# Shaping a minibinder for Listeria phage Gp15

The target is Gp15, a protein from a bacteriophage of Listeria. Its binding site is a cluster of helices and connecting loops, where hydrophobic side chains mix with charged and polar ones.

Target sequence: MTMFSLTSKKNKADRHVTYKGEKVLISITFDNVIKAIKLYDDKFLKENQKIYIMYRMFVKDYKKYNHTPRDVIRITDLIYKELNKSDSDTGAADNEELYNFFEDAERIYASFLIDYNIDLLNEVGVLSWDEFIALFNNLSEKTPIMQAIMYRGCEVPSGPENKEERRRIRKMKEFYELKSQREKREKQILEQMEKEFL

Starting minibinder, 78 residues: MDELEELIREIFKALGFTEDEVDFLIEAMEQFDDEEPMLYNLFSILSYMDEDEVEEVLEENGLDELFEEFLEWKKEKE

Folding the sequences together gives this model.
């Protein structure tokens, strides 16, 4: 697992994977990785289709290589290994409760403008995933996405002296609630009801 | 089903896929017995491609409105 480095180009978007002695140029931009996250769990696609889409998204100028389907499968596996190096420090398992790159897209976009004066739409195809994550993880508390994360993760205060604060926080949690998390909760309730009536 | 498969092949070719790439993608589609699941599979593949190219090709084939309806429906299911 590698850390972000100021003295290396390894955190830039363009990288190589080596397949049968050939250097294949890939682009690990933030937009490619966000698409790959959606692609991984896409229920309308078969596995070999996901593999090809990954290859076409990440391999720059893929047409020049004339890779066979078997080559595509192997190169895509190398791409996944390269992505895994980048994701080791993010704590990905905890993130789905606090943010979602698709539901929070506008909040994330605004937050980068506020803190960094970075227009993420101008960075499509350019800003690397490692650069994006480094900036995302260091966004200030005042930004819209960090406000959403804070309310989603904070505890609801107890006790009669906290009645107004409790009401406020519940309202904010409802406002910021991720659709994905609401659906997960509803599915779990349904499964629990099914178990009780068997 | 032969007619839908031929349409799918034409769409992929218009988007710059080679014959080998089309064969690779369609191999998975052979598992579908109905037109609707095949069309959803096609639309999901296209959703990861360039919006402007996809829209132009689908408009030429009369599928652009159905594609937009699919995208909204898929967003609700996810």
């Amino acid at each position: 697992m590698t850390m972000f480095s100021l003295t290396s180009k390894k955190n830039k978007a363009d990288r190589h994977v080596t397949y049968k002695g050939e250097k294949v140029l890939i682009s690990i931009t933030f937009d490619n990785v966000i698409k790959a996250i959606k692609l991984y769990d896409d229920k309308f696609l078969k596995e070999n289709q996901k593999i090809y889409i990954m290859y076409r998204m990440f391999v720059k100028d893929y047409k020049k290589y004339n890779h066979t389907p078997r080559d595509v499968i192997r190169i895509t596996d190398l791409i996944y290994k390269e992505l895994n190096k980048s994701d080791s420090d993010t704590g990905a398992a905890d993130n789905e409760e606090l943010y979602n790159f698709f539901e929070d897209a506008e909040r994330i976009y605004a937050s980068f403008l506020i803190d960094y004066n970075i227009d993420l739409l101008n960075e499509v195809g350019v800003l690397s995933w490692d650069e994006f994550i480094a900036l995302f993880n260091n966004l200030s508390e005042k930004t819209p996405i960090m406000q959403a994360i804070m309310y989603r993760g904070c505890e609801v205060p107890s006790g009669p002296e906290n009645k107004e604060e409790r009401r406020r926080i519940r309202k904010m949690k409802e406002f910021y609630e991720l659709k994905s998390q609401r659906e997960k909760r509803e599915k779990q309730i349904l499964e629990q009801m099914e178990k009780e009536f068997l | 089903m032969d007619e839908l498969e031929e349409l799918i092949r034409e769409i992929f070719k218009a988007l710059g896929f080679t014959e080998d790439e089309v064969d690779f993608l369609i191999e998975a589609m052979e598992q579908f017995d109905d037109e609707e699941p095949m069309l959803y599979n096609l639309f999901s593949i296209l959703s990861y491609m360039d919006e402007d190219e996809v829209e132009e090709v689908l408009e030429e084939n009369g599928l652009d409105e159905l594609f937009e309806e699919f995208l909204e429906w898929k967003k609700e299911k996810e």

The structures and the direction of every change in binding come from computation, with no measurement to confirm them. Each candidate mutates the running best binder and is compared with it.

## Helix 3 and the target's loop

The first candidate is Y40N, in binder helix 3, where the tyrosine rests against target F44. Predicted affinity holds level, and the starting design stays. Asparagine still reaches F44, suggesting that this contact does not need a ring.

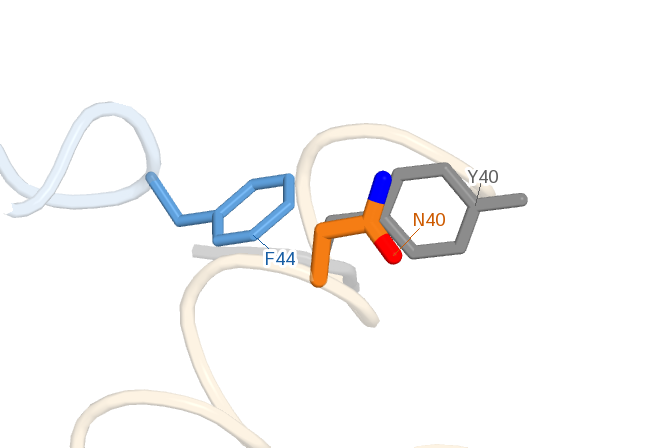
Y40N beside target F44, with the old side chain gray, the new one orange and target residues blue. These views use one predicted model apiece and draw its polar contacts as dashes; some don't hold up in repeat predictions, and the text doesn't count them.

S44N+Y48D changes two helix 3 residues that both hydrogen-bond to target D42 and touch target L45. The tyrosine also meets target K38, L39 and I53. The result is a large predicted loss, with no reliable bound structure. Aspartate probably gives up the ring's packing while repelling D42, though the asparagine may contribute too.

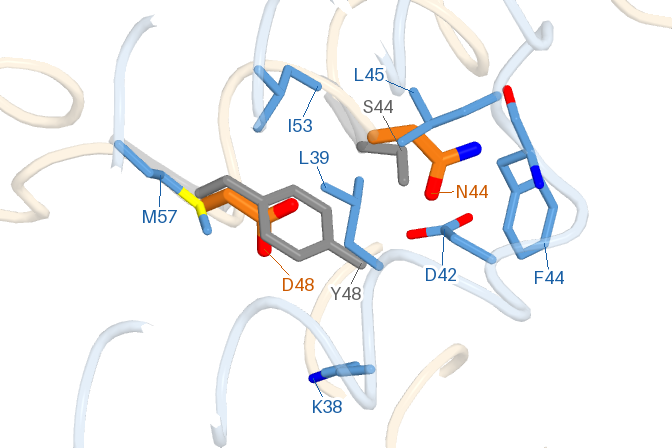
S44N+Y48D laid onto the earlier pose, near target K38, L39, D42, L45 and I53.

## Around target Y52

In F24W+M49F, the helix 2 phenylalanine starts out against target N48, Y52 and P69, while the loop methionine only grazes target R56. Predicted affinity rises, and this becomes the running best.

The tryptophan keeps the old contacts, reaches target I73 and hydrogen-bonds to the backbone of target N48. Binder F49 settles against target I53 and R56. Both larger side chains may cover the surface better, but their contributions cannot be separated.

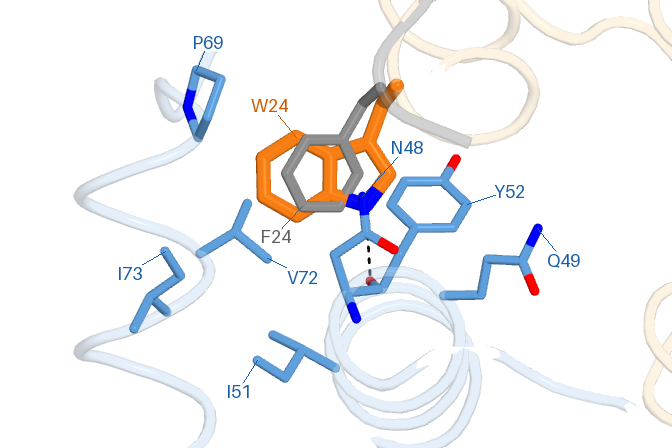
F24W among target N48, Y52, P69 and I73.

F17I replaces a binder loop residue lying against target Y52 and R56. It brings a predicted gain and is carried forward alongside F24W+M49F.

Isoleucine keeps only the Y52 contact. Meanwhile, binder L15 gains a backbone hydrogen bond to target R56 and binder W24 reaches target I51, although hydrogen bonds to target Y52, Y62 and K63 disappear. The smaller residue may let its neighbors seat more closely.

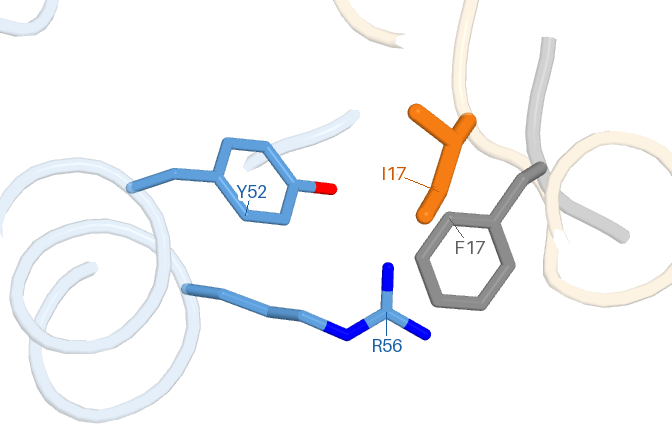
F17I next to target Y52 and R56.

## The center and its rim

I45K puts a charge in helix 3, where isoleucine sits against target L45, Q49 and I53. By the model, this candidate is far less likely to bind, and its placement is uncertain. The likely cost is burying a charged group on a largely hydrophobic patch.

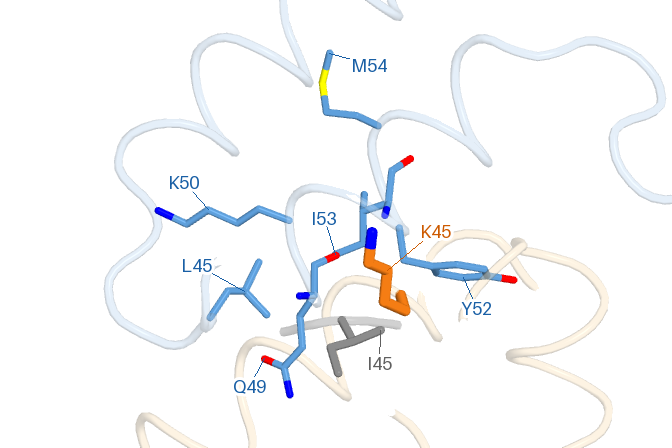
I45K overlaid on the earlier pose, near target L45, Q49 and I53.

F32Y+Y40L alters a loop phenylalanine that brushes target K46 and the tyrosine on target F44. There is no clear predicted change, so neither is kept. Binder Y32 remains marginal and L40 has no lasting contact, again suggesting that position 40 contributes little.

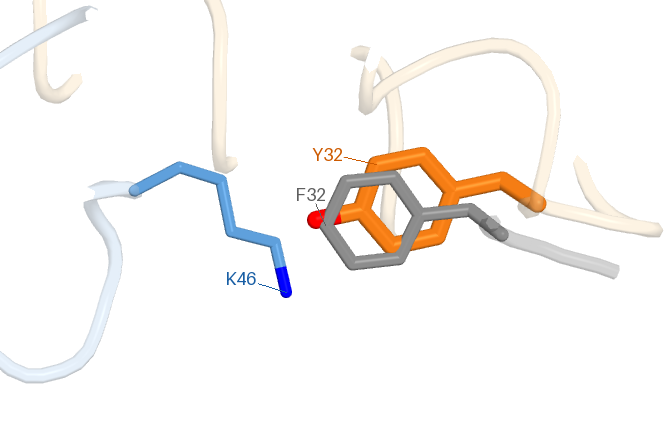
F32Y beside target K46.

W73Y shrinks a helix 5 ring that also leans on target F44. Predicted affinity is about the same, and the running best stands. Tyrosine preserves the contact and binder F70 joins in, so a smaller aromatic seems sufficient.

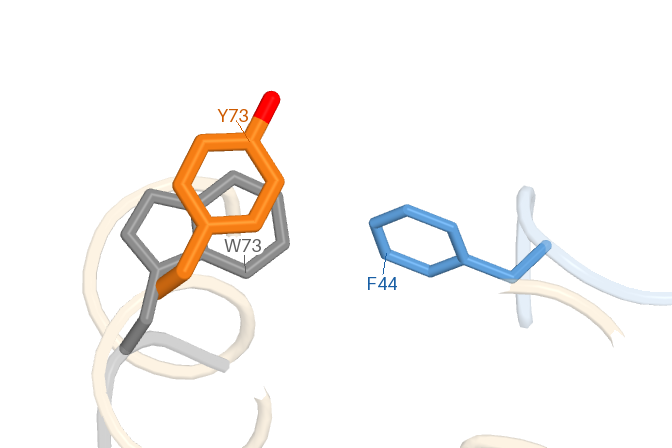
W73Y against target F44.

Next comes L15V+A28I. The helix 1 leucine makes a backbone hydrogen bond to target R56, and the helix 2 alanine touches target K46. Predicted affinity falls.

Valine keeps the bond and isoleucine extends to target N48 and Q49, but binder W24 loses its hydrogen bond to N48 and its contact with target I51. Extra bulk at position 28 may nudge helix 2 out of place, though the valine could share the blame.

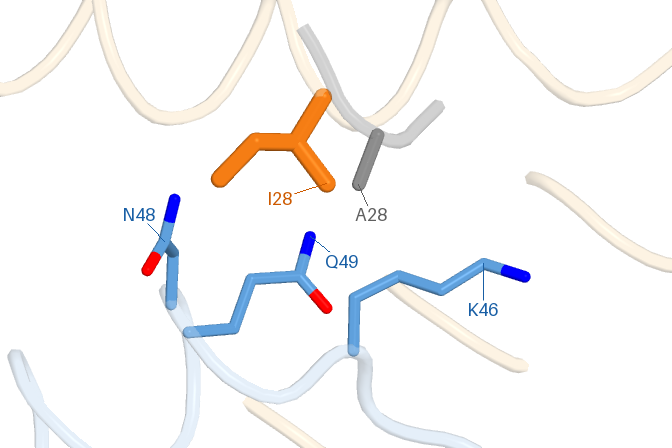
A28I with target K46, N48 and Q49.

## Along helices 2 and 3 and the tail

S44P+Y48M replaces both helix 3 hydrogen-bond partners of target D42. The serine also touches target F44 and L45, and the tyrosine spans target K38, L39, L45 and I53. Predicted affinity drops steeply, leaving no dependable pose. Proline may distort the helix, and methionine lacks the tyrosine's ring and hydroxyl.

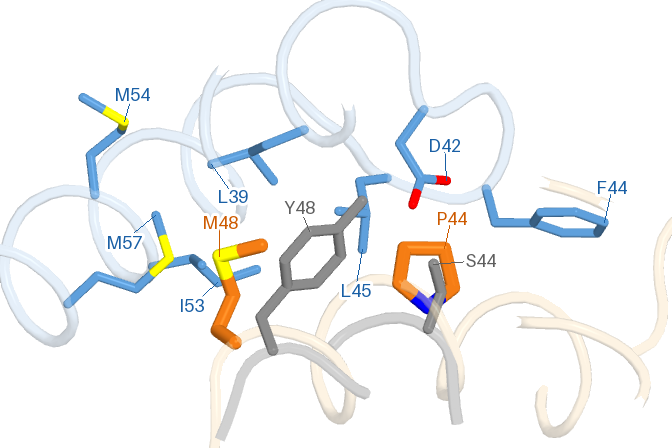
S44P+Y48M laid onto the earlier pose, near target L39, D42, F44, L45 and I53.

L25I+F49L changes a helix 2 leucine lying on target Q49 and Y52, and the loop phenylalanine now on target Y52 and R56. The model makes this pair less likely to bind. Binder I25 retains a backbone hydrogen bond to Q49 but no longer packs against it, and binder L49 loses Y52. Thinner packing at either position could explain the loss.

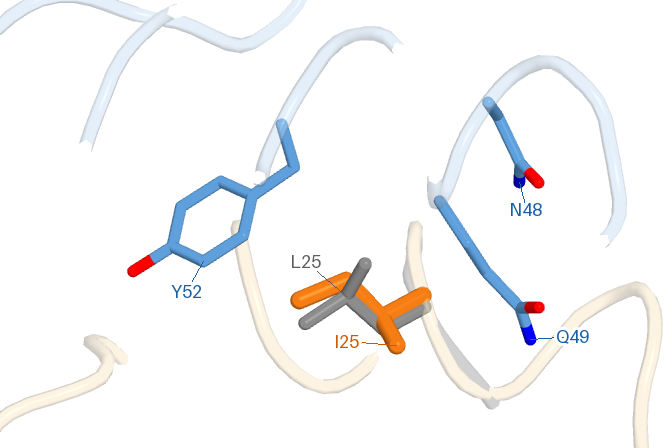
L25I beside target N48, Q49 and Y52.

E21R+E78F removes two acids, one in helix 2 against target Y52 and one at the tail's end, salt-bridged to target K38. A large predicted loss follows. The binder shifts, putting its R21 on target F44 and leaving its F78 without a stable partner. Losing negative charge may suit this lysine-rich site poorly, though neither mutation is tested alone.

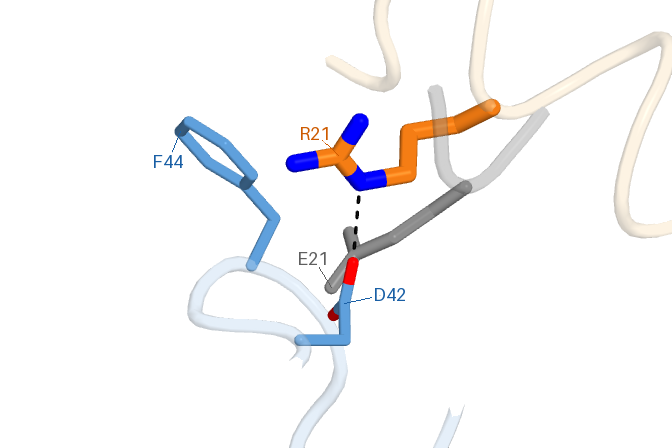
E21R near target D42 and F44, with the old binder laid onto the new pose.

Q31K changes a helix 2 glutamine that only skims target K46. Predicted affinity is essentially unchanged, and the glutamine stays. The lysine makes no persistent contact, so its charge probably remains out in solvent.

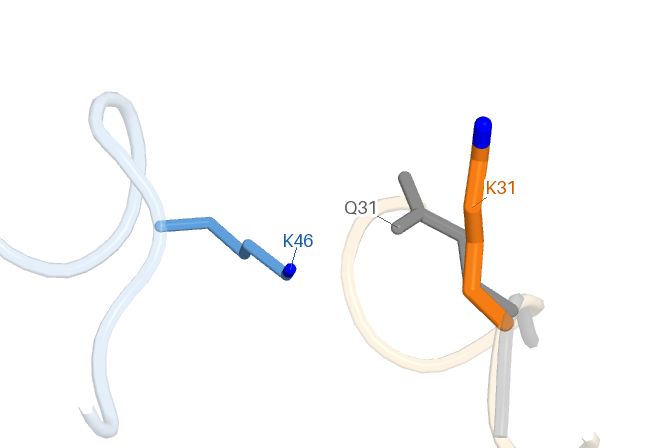
Q31K near target K46.

S44T adds a methyl group to the serine that bonds to target D42 and touches target F44 and L45. The prediction is neutral, and the mutation is not adopted. Threonine keeps the packing without the hydrogen bond, which suggests that this bond is dispensable.

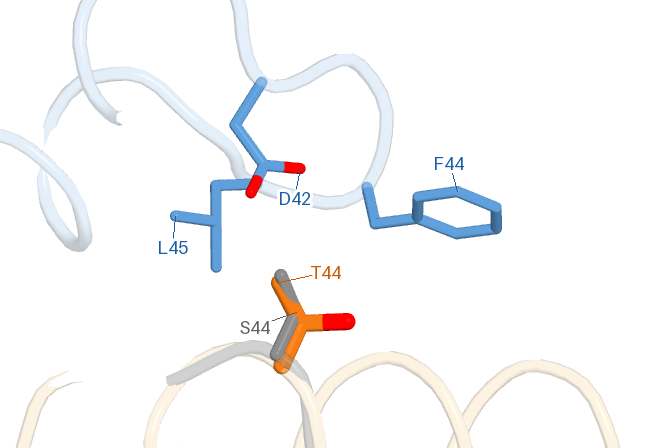
S44T with target D42, F44 and L45.

E78Q neutralizes the tail glutamate paired with target K38. By the model, binding is about as likely as before, so the running best is unchanged. The salt bridge gives way to a backbone hydrogen bond with target K179. Either that compensates, or a bridge at the chain's end is worth little.

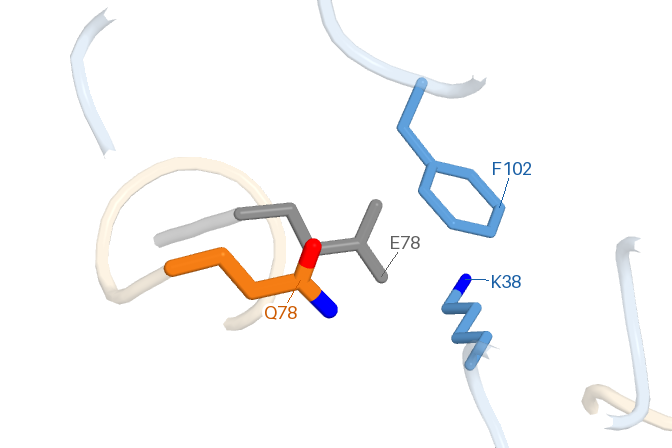
E78Q with target K38 and F102.

S44P now appears alone, replacing the serine beside target D42, F44 and L45. Predicted affinity falls sharply, and no trustworthy pose emerges. Since threonine loses the D42 bond harmlessly, the likely problem is proline's disruption of the helix backbone. Proline alone could therefore account for the S44P+Y48M result, leaving the effect of Y48M unknown.

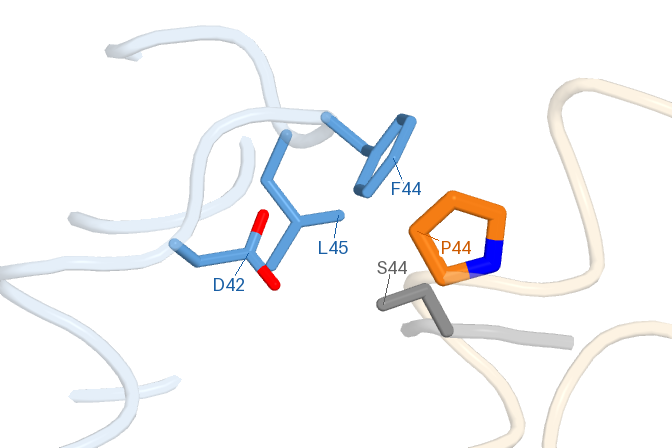
S44P overlaid on the earlier pose, beside target D42, F44 and L45.

W24T+M29S shortens two helix 2 side chains. The tryptophan contacts target N48, I51, Y52, P69, V72 and I73, whereas the methionine hardly reaches target Q49. The outcome is a predicted loss. Threonine just brushes P69, serine stays marginal, and binder I17 slips off target Y52. The missing tryptophan surface is the likeliest cause, although serine could also weaken the helix.

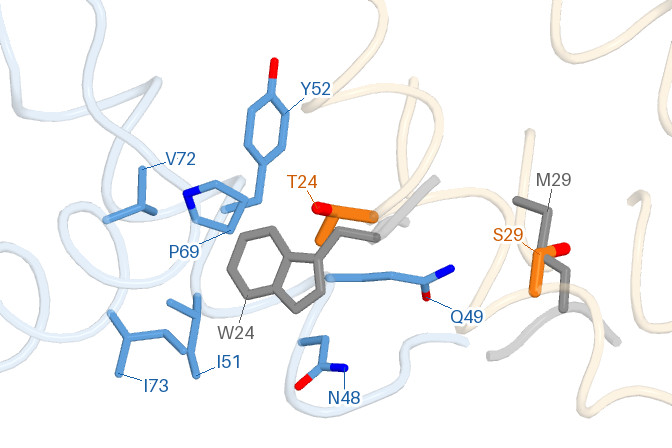
W24T+M29S among target N48, Q49, I51, Y52, P69, V72 and I73.

## What Gp15 wants from a binder

The best design overall carries F17I+F24W+M49F, a large predicted gain over the start, with a confidently modelled interface.

Final sequence: MDELEELIREIFKALGITEDEVDWLIEAMEQFDDEEPMLYNLFSILSYFDEDEVEEVLEENGLDELFEEFLEWKKEKE

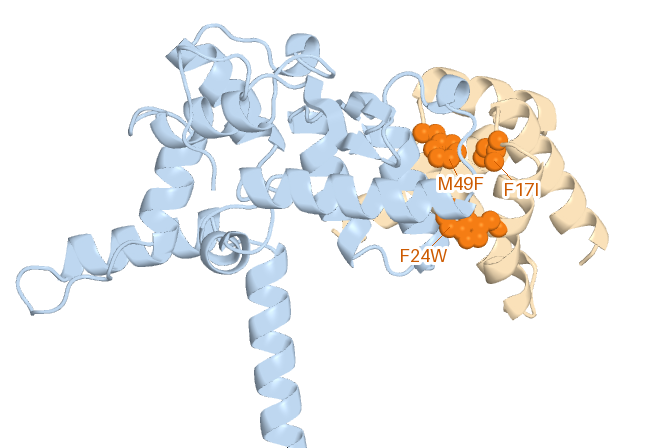
The final complex, with the target pale blue, the binder pale orange and the mutated side chains as orange spheres.

The predictions favor an interface carried by binder helices 2 and 3. On helix 2, they favor a broad aromatic, W24, against target Y52, P69 and I73, with leucine at 25 and a small residue at 28. In the binder's loops, isoleucine is preferred to phenylalanine at 17, and an aromatic appears to suit 49. Of these preferences, only that at 17 rests on a single mutation.

On helix 3, they favor hydrophobic I45 against target L45 and I53, and serine or threonine at 44. Binder Y48, which combines packing with a hydrogen bond to target D42, also looks worth keeping. Binder positions 31, 32, 40, 73 and 78 each tolerate at least one substitution.

The clearest things to avoid are proline at 44 and lysine at 45. Paired mutations also argue against an acid at 48, a small residue at 24, and trading the acids at 21 and 78 for arginine and phenylalanine.